# Side-chain swaps in a nanobody against Pcc1

The nanobody covers a surface where a helix, a short loop and a β-strand meet on the transcription factor Pcc1 from Acetobacteraceae. The loop offers nonpolar side chains, the strand offers backbone hydrogen bonds, and charged residues border both.

Target sequence: MSEQFAPVEFHCVVEASPGALSRVLEPLAKRDLVPDTVRATREGATLRVSLTVLRMPVEMIHLVEGNIGQIFGVLRQETTLLAQRRAAA

Starting nanobody: EVQLVESGGGVVQPGGSLRLSCAASGFTGSTIQYYWYRQAAGIERELIASINTDGNTRYADSVKGRFTISRDNSENTMYLQMNSLRAEDTGLYYCVKLIRVPYPGGRSISENHWGQGTLVTVSS

Here is the predicted structure of the unmutated complex.
Amino acid sequence: MSEQFAPVEFHCVVEASPGALSRVLEPLAKRDLVPDTVRATREGATLRVSLTVLRMPVEMIHLVEGNIGQIFGVLRQETTLLAQRRAAA
Amino acid sequence: EVQLVESGGGVVQPGGSLRLSCAASGFTGSTIQYYWYRQAAGIERELIASINTDGNTRYADSVKGRFTISRDNSENTMYLQMNSLRAEDTGLYYCVKLIRVPYPGGRSISENHWGQGTLVTVSS
Repeated sequence: MSEQFAPVEFHCVVEASPGALSRVLEPLAKRDLVPDTVRATREGATLRVSLTVLRMPVEMIHLVEGNIGQIFGVLRQETTLLAQRRAAA
Repeated sequence: EVQLVESGGGVVQPGGSLRLSCAASGFTGSTIQYYWYRQAAGIERELIASINTDGNTRYADSVKGRFTISRDNSENTMYLQMNSLRAEDTGLYYCVKLIRVPYPGGRSISENHWGQGTLVTVSS
């Protein structure tokens, strides 16, 4: 068995709605993943969300990225593979 | 350069129909979703419809059952069929395409690209 892990940040900007944050978190929850950090900031009509998973299964990165991209109202999304940690955000 | 060009707007009577088209060109990434937004004077933009690459569609309650989003097999053209139009549907209609581009260093960025809009006026 050779599972590989990497630190990943999932960042997105979505139309603000009561369920938006829950919908951004759901792709991790469905896969039994607990984010190491969660930051969410309301900016007018949008919500900015950043999720960090320090031991993200590499084979699941595209799945989570894909799920977030399918959210009704996603305006921007950035997935960052954190190859080497030097400082915490 | 990514370009989105809407067409099909115009003046129509209440109860009438219009079909909007959106032609996209110059894309160098992966398409994630297509949206239609609309904006009436003095009101915030409203997301009214989406279609993803699997063909799944979603609609705002304000247009559900009256509007249908679709796209052609080439994925370069998106449509909005608008039926049973009402005065409150008057506004500027924008097509929007969410496109993902990979970057060096393990980054992937998806951003919306907006057209200039096509005007729909519903009046008696």

All structures and binding effects described here are inferred by computation, not observed in experiments. Numbering is sequential along each chain and follows no antibody scheme. Target residues are always labelled as such, and all others belong to the binder.

At the start, CDR1 and CDR2 surround target G69 to V74, with L47, S50 and R58 against target F72. CDR3 pairs with the strand from target L75 to L81, while R100, R107 and E111 form salt bridges with target E65, E78 and R76, respectively. Each mutant is made from the best design so far, called the parent sequence.

## R58Y, R100G and N112D

Against the parent sequence, the R58Y, R100G and N112D mutant loses heavily on predicted affinity. No reliable complex emerges, so only the old contacts offer clues. Glycine cannot replace the R100 salt bridge to target E65, and aspartate brings a charge to where N112 hydrogen-bonds with the backbone of target V74. Either could contribute.

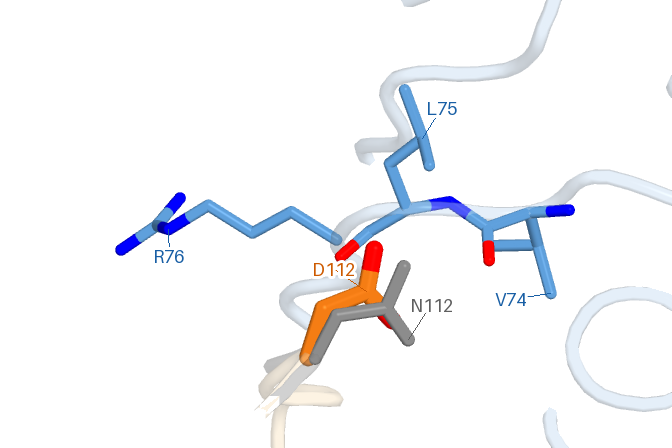
N112D overlaid on the parent pose, with the old side chain gray, the new one orange, and target V74, L75 and R76 blue. Only one of the repeated predictions is pictured each time, with dashes for its possible hydrogen bonds; a bond that most other predictions lack is treated as absent in the text.

## L98F, P102R and S110W

Together, L98F, P102R and S110W strengthen the predicted interaction. L98 only grazes the surface, whereas F98 lies against target G69, V74, L75 and R76. W110 keeps the backbone pairing with target Q77 and adds packing against target E65 and G69, while R102 finds no steady partner. Fuller coverage between helix and strand may explain the gain, although no swap is tested alone. This mutant becomes the parent sequence.

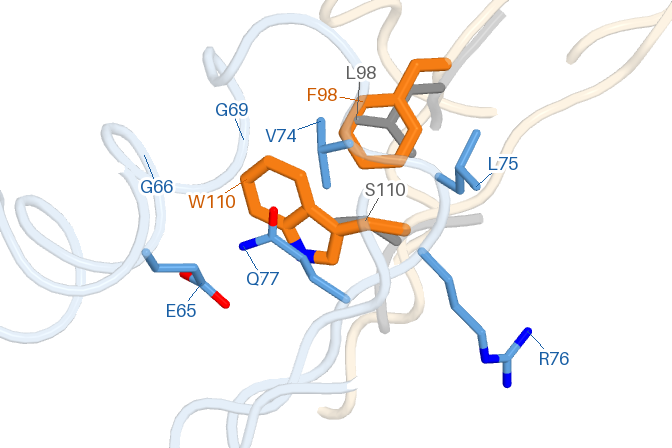
S110W and L98F beside target E65, G69 and V74 to Q77.

## Y35L, G106P and I109V

With Y35L, G106P and I109V in place, predicted binding falls. Y35 rests on target G73 and V74 and hydrogen-bonds to the latter's backbone, but leucine makes no lasting contact. P106 gains a backbone bond to target L81, V109 still meets target E78, and N112 loses its pairing with target L75. These mixed changes leave the cause unclear.

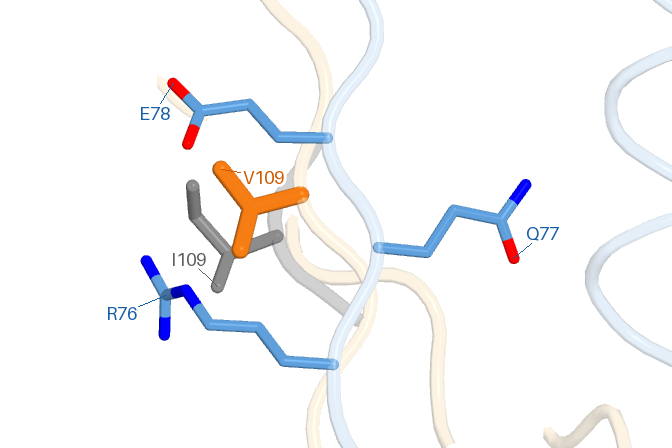
I109V beside target R76, Q77 and E78.

## R58E, F98R and W110T

Assuming the binder acquires R58E, F98R and W110T, the complex is expected to be far less stable. Its geometry is uncertain. Removing the aromatic rings that cover target G69 and its surroundings is a plausible cost, as is reversing the charge of R58, a hydrogen-bond donor to the backbone of target Q70.

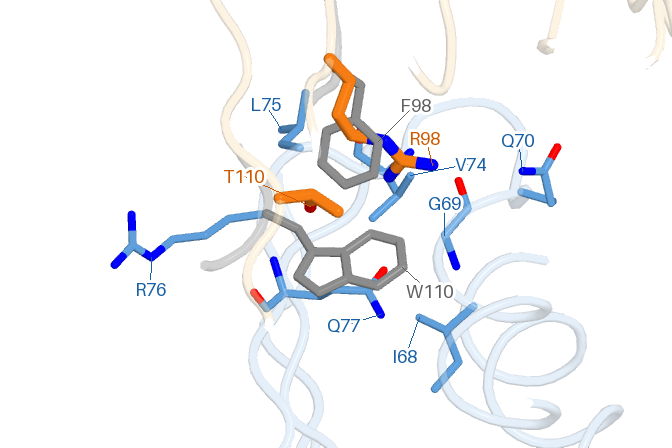
F98R and W110T overlaid on the parent pose, near target G69, V74 and Q77.

## R107D

Carrying R107D, the binder forms a weaker predicted interaction than the parent sequence does. The salt bridge to target E78 disappears, and the short aspartate merely brushes target T79 and T80. E111 also loses its bridge to target R76, although R45 gains one to target E15. This lone swap suggests that the acidic part of the strand prefers a long, positive partner.

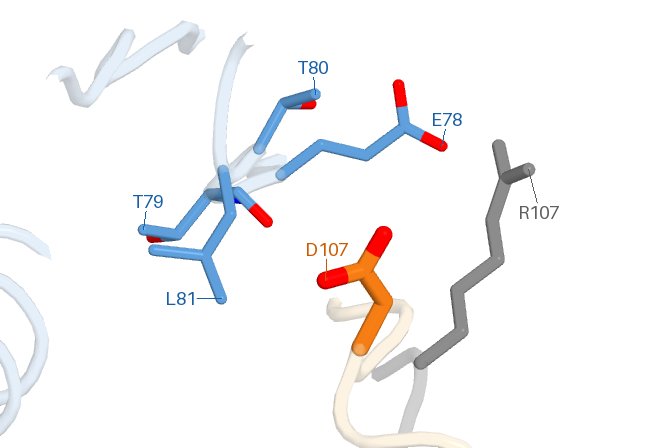
R107D beside target E78, T79, T80 and L81.

## I32T, F98W and S108K

If I32T, F98W and S108K are made, the binder is predicted to bind much worse, and it has no dependable placement. Threonine offers target G69 less nonpolar surface than isoleucine, and tryptophan may be too large for the site that F98 fills. The effect of lysine cannot be separated from these.

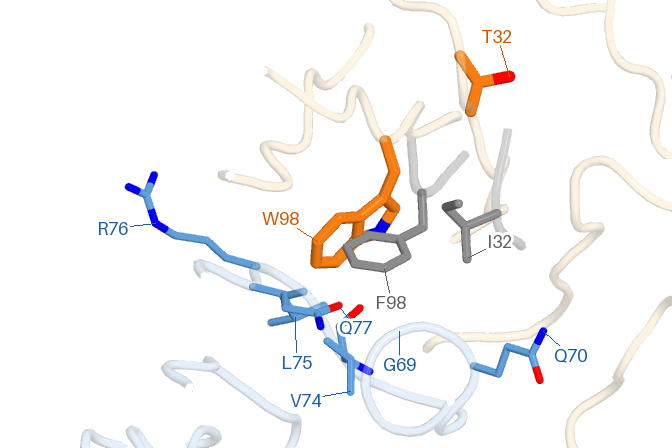
F98W and I32T near target G69, Q70 and V74.

## W110L

Against the parent sequence, the W110L mutant wins on predicted affinity. Leucine still touches target G69 and Q77 and keeps the backbone pairing, but gives up target E65. R100 now lies against that glutamate and hydrogen-bonds to target Q77, suggesting that the bulky indole competes with it for room. Although I32 and F98 lose their packing with target G69, the swap is carried forward.

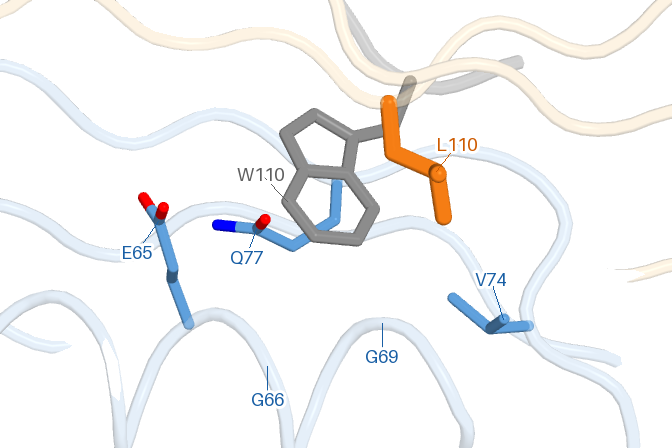
W110L beside target E65, G69 and Q77.

## Q33T, S108I and I109R

The combination of Q33T, S108I and I109R greatly weakens the predicted interaction and leaves the binding mode unresolved. Threonine may be too short to reach the backbone of target G69 as Q33 does. Isoleucine lacks the hydroxyl that S108 offers target E65, and arginine replaces a compact side chain resting on target E78.

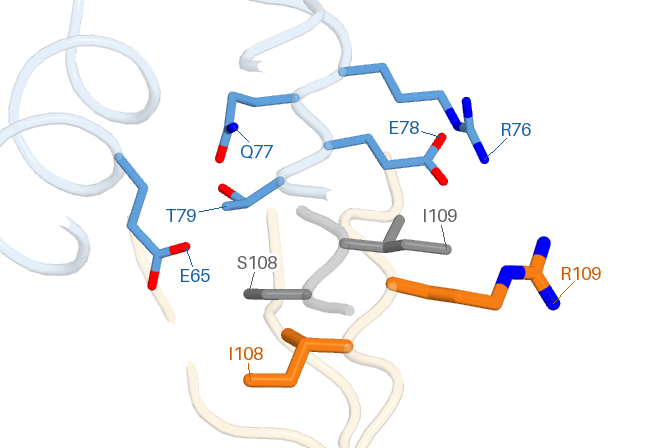
S108I and I109R overlaid on the parent pose, near target E65, E78 and T79.

## Y35L, I109V and L110S

With Y35L, I109V and L110S in place, predicted binding rises. The restored S110 keeps the backbone pairing with target Q77 and trades leucine's packing for a side-chain hydrogen bond to that glutamine. V109 stays against target E78. L35 abandons tyrosine's contacts with the target loop, but I32 and F98 return to target G69, and Q33 regains the backbone of target I71.

Y35L and I109V also appear in an earlier losing mutant, alongside P106 and W110, so the outcome evidently depends on the accompanying residues. All three swaps enter the parent sequence.

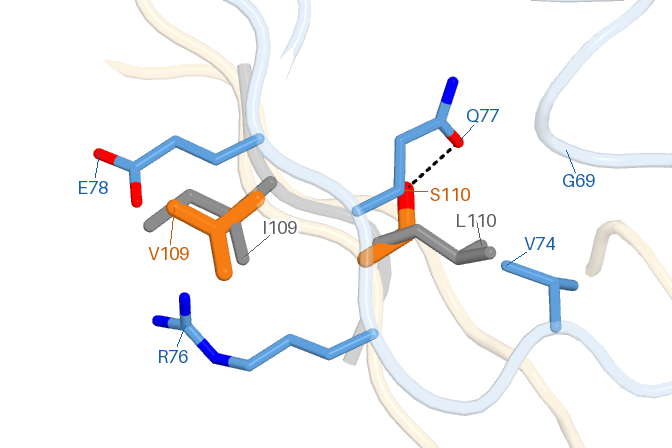
L110S and I109V beside target G69, Q77 and E78.

## Q33R, R102P and V109I

Once the binder acquires Q33R, R102P and V109I, the modelled complex is much less stable. In the parent sequence R102 now forms a salt bridge with target E65, which proline removes. R33 keeps glutamine's backbone bonds and also reaches target V74 and F72, yet L47 loses target F72 and R58 loses target Q70. The longer side chain may disturb its neighbours. I109 packs as valine does.

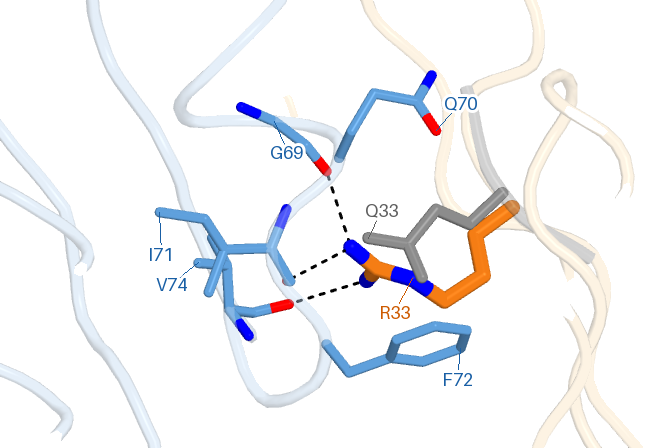
Q33R beside target G69, I71, F72 and V74.

## Y59F, V109K and N112W

Carrying Y59F, V109K and N112W, the binder is predicted to hold the target far more weakly. Y59 and N112 make only glancing contact beforehand, and the mutant yields no trustworthy structure, so the contacts explain little. Tryptophan might crowd target V74 and L75, or lysine might suit the paired strand less well than valine.

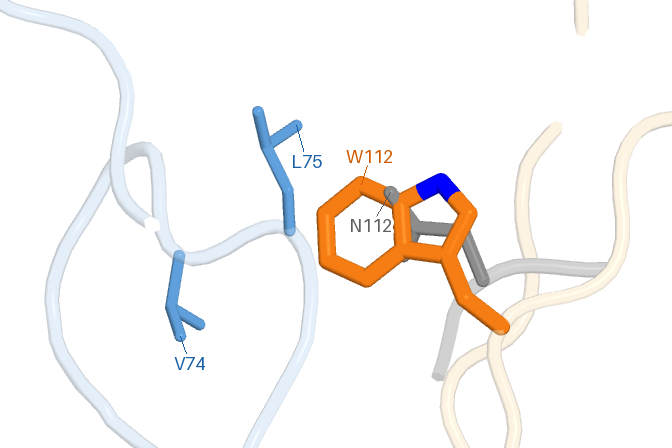
N112W overlaid on the parent pose, near target V74 and L75.

## R58V, F98M and S110G

If R58V, F98M and S110G are made, the binder is expected to bind worse. Valine still touches target F72 but cannot hydrogen-bond to target Q70. Methionine covers target V74 and R76 without the ring's reach to target G69 and L75. Glycine keeps only the backbone pairing with target Q77. Each swap removes something, so the cost may be shared.

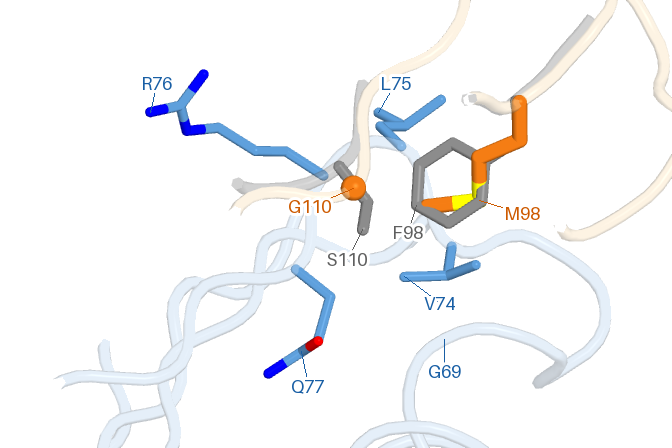
F98M and S110G near target G69, V74, R76 and Q77.

## R58E, F98K and V109T

Against the parent sequence, the R58E, F98K and V109T mutant loses on computed affinity. K98 exchanges aromatic packing for hydrogen bonds to the backbone of target G69 and V74, which may not repay the cost of stripping water from its charge. E58 loses the bond to target Q70, while T109 still rests on target E78.

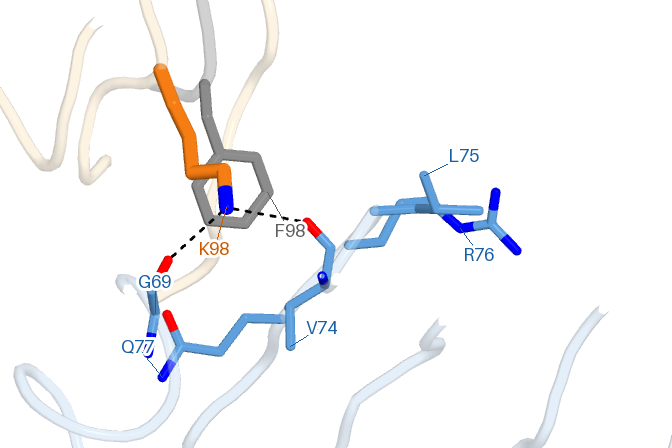
F98K beside target G69 and V74 to Q77.

## Q33W, R58W and S108H

Taken together, Q33W, R58W and S108H sharply weaken the modelled interaction. Both tryptophans touch target F72, but position 33 loses its bond to the backbone of target I71, and position 58 its bond to that of target Q70. H108 preserves serine's hydrogen bonds. Added bulk around the loop seems a poor substitute for well-placed polar groups.

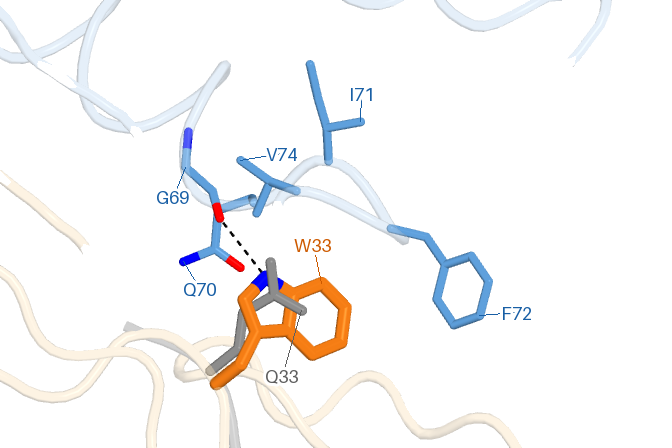
Q33W beside target G69, Q70, I71 and F72.

## Q33R, R58K and V109I

With Q33R, R58K and V109I in place, predicted binding falls steeply. Lysine keeps the positive charge but loses the backbone bond to target Q70, hinting that arginine's shape matters. R33 again adds a bond to target V74, while I32 slips off target G69 and F98 off target L75. I109 remains against target E78.

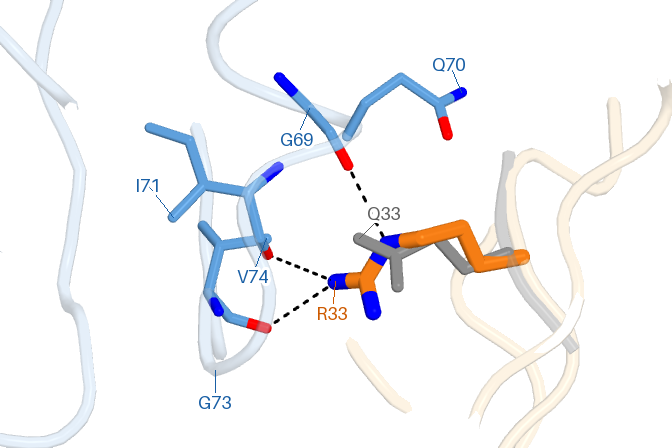
Q33R beside target G69, Q70, I71 and V74.

## R58M, R107L and S108Y

Assuming the binder acquires R58M, R107L and S108Y, the complex is predicted to be far less stable. The new side chains lie against target F72, T80 and T79, respectively. However, the hydrogen bonds from R58 to target Q70 and from S108 to target E65 vanish, as do the salt bridges of R107 and R102. Nonpolar contact apparently fails to compensate.

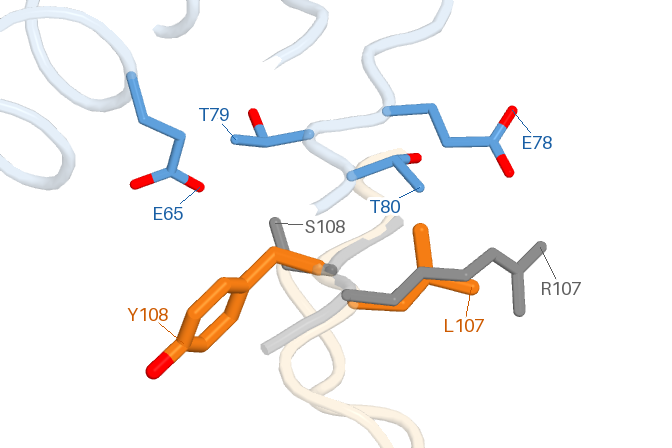
S108Y and R107L near target E65, E78, T79 and T80.

## R107Q, S108Q and S110R

Carrying R107Q, S108Q and S110R, the binder forms a much weaker predicted interaction, with no well-defined arrangement on the target. Neutral Q107 cannot keep the salt bridge to target E78, and long side chains may fit poorly where the serines bond to target E65 and Q77.

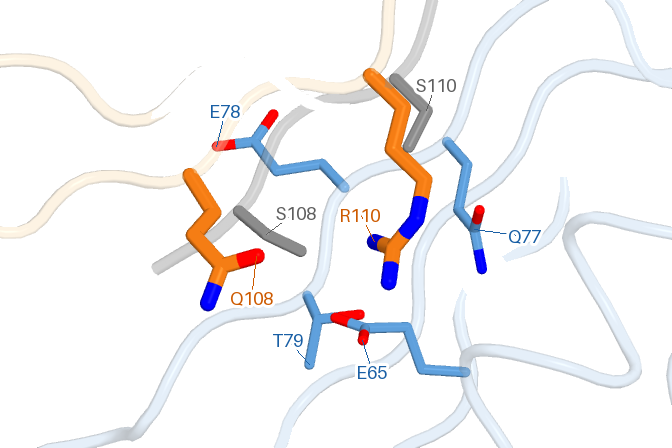
S110R and S108Q overlaid on the parent pose, near target E65, Q77 and T79.

## R102N, S108N and S110Q

If R102N, S108N and S110Q are made, the binder is expected to bind far worse. N108 and Q110 preserve the strand pairing and the hydrogen bonds to target E65 and Q77, but N102 loses the salt bridge to target E65. That loss may matter, as may a wider shift that takes S50 off target F72 and F98 off target L75.

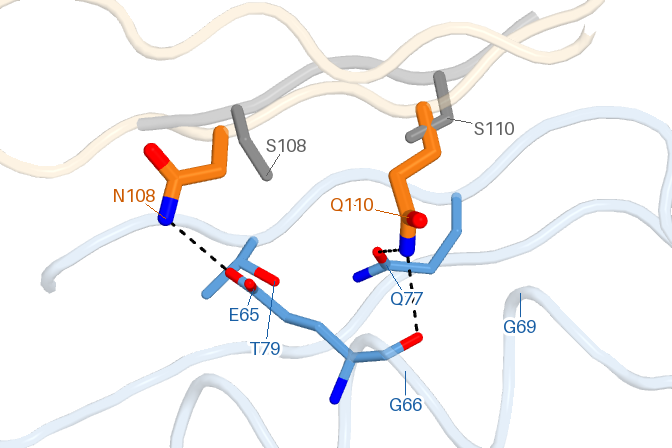
S108N and S110Q beside target E65, Q77 and T79.

## Y59L, R100K and S110Q

Against the parent sequence, the Y59L, R100K and S110Q mutant loses a great deal of predicted affinity. K100 retains the salt bridge to target E65 but lacks arginine's hydrogen bonds to that residue's backbone and to target Q77. Q110 bonds to both, apparently without making up the difference. Position 59 remains marginal, and the parent sequence stands.

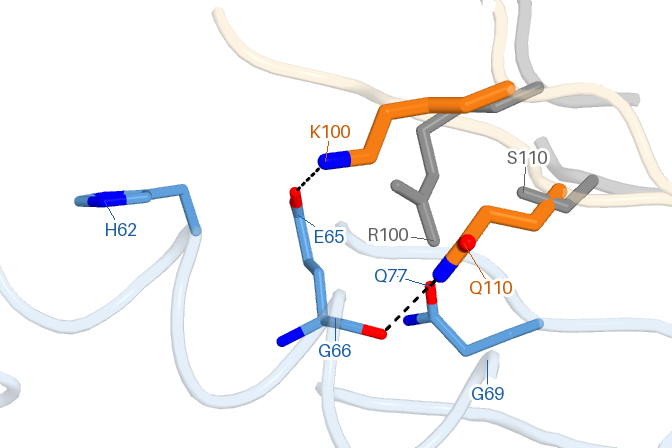
S110Q and R100K near target H62, E65 and Q77.

## What Pcc1 wants from a binder

The best design overall carries Y35L, L98F, P102R and I109V, and is predicted to bind far better than the starting nanobody.

Final sequence: EVQLVESGGGVVQPGGSLRLSCAASGFTGSTIQYLWYRQAAGIERELIASINTDGNTRYADSVKGRFTISRDNSENTMYLQMNSLRAEDTGLYYCVKFIRVRYPGGRSVSENHWGQGTLVTVSS

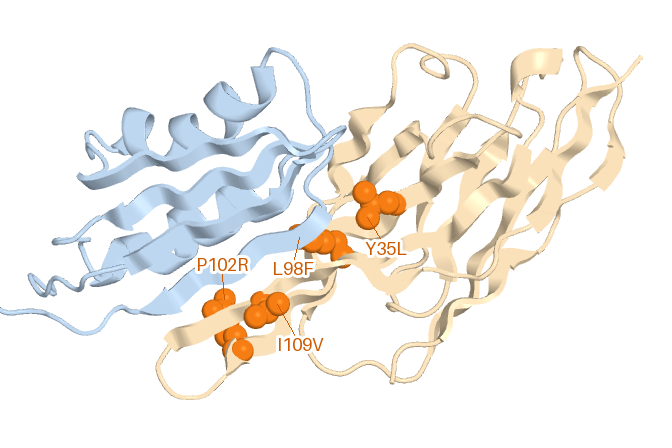
The final complex, with the target pale blue, the binder pale orange, and side chains that differ from the start as orange spheres.

The predictions favor a CDR3 that pairs with the target strand through small residues, with serines at 108 and 110 flanking valine at 109, and that sets phenylalanine at 98 between helix and strand. They also favor complementary charges: R100 and R102 at target E65, R107 at target E78, and E111 at target R76. Around the target loop, Q33 and R58 supply hydrogen bonds to the backbone, while L47, S50 and R58 enclose target F72.

The predictions disfavor aspartate at 107 and prefer leucine to tryptophan at 110, the only preferences that single swaps isolate. More tentatively, the combined swaps argue against bulky residues at 33 or 108, a charge at 98, and replacement of the interface arginines, even by lysine.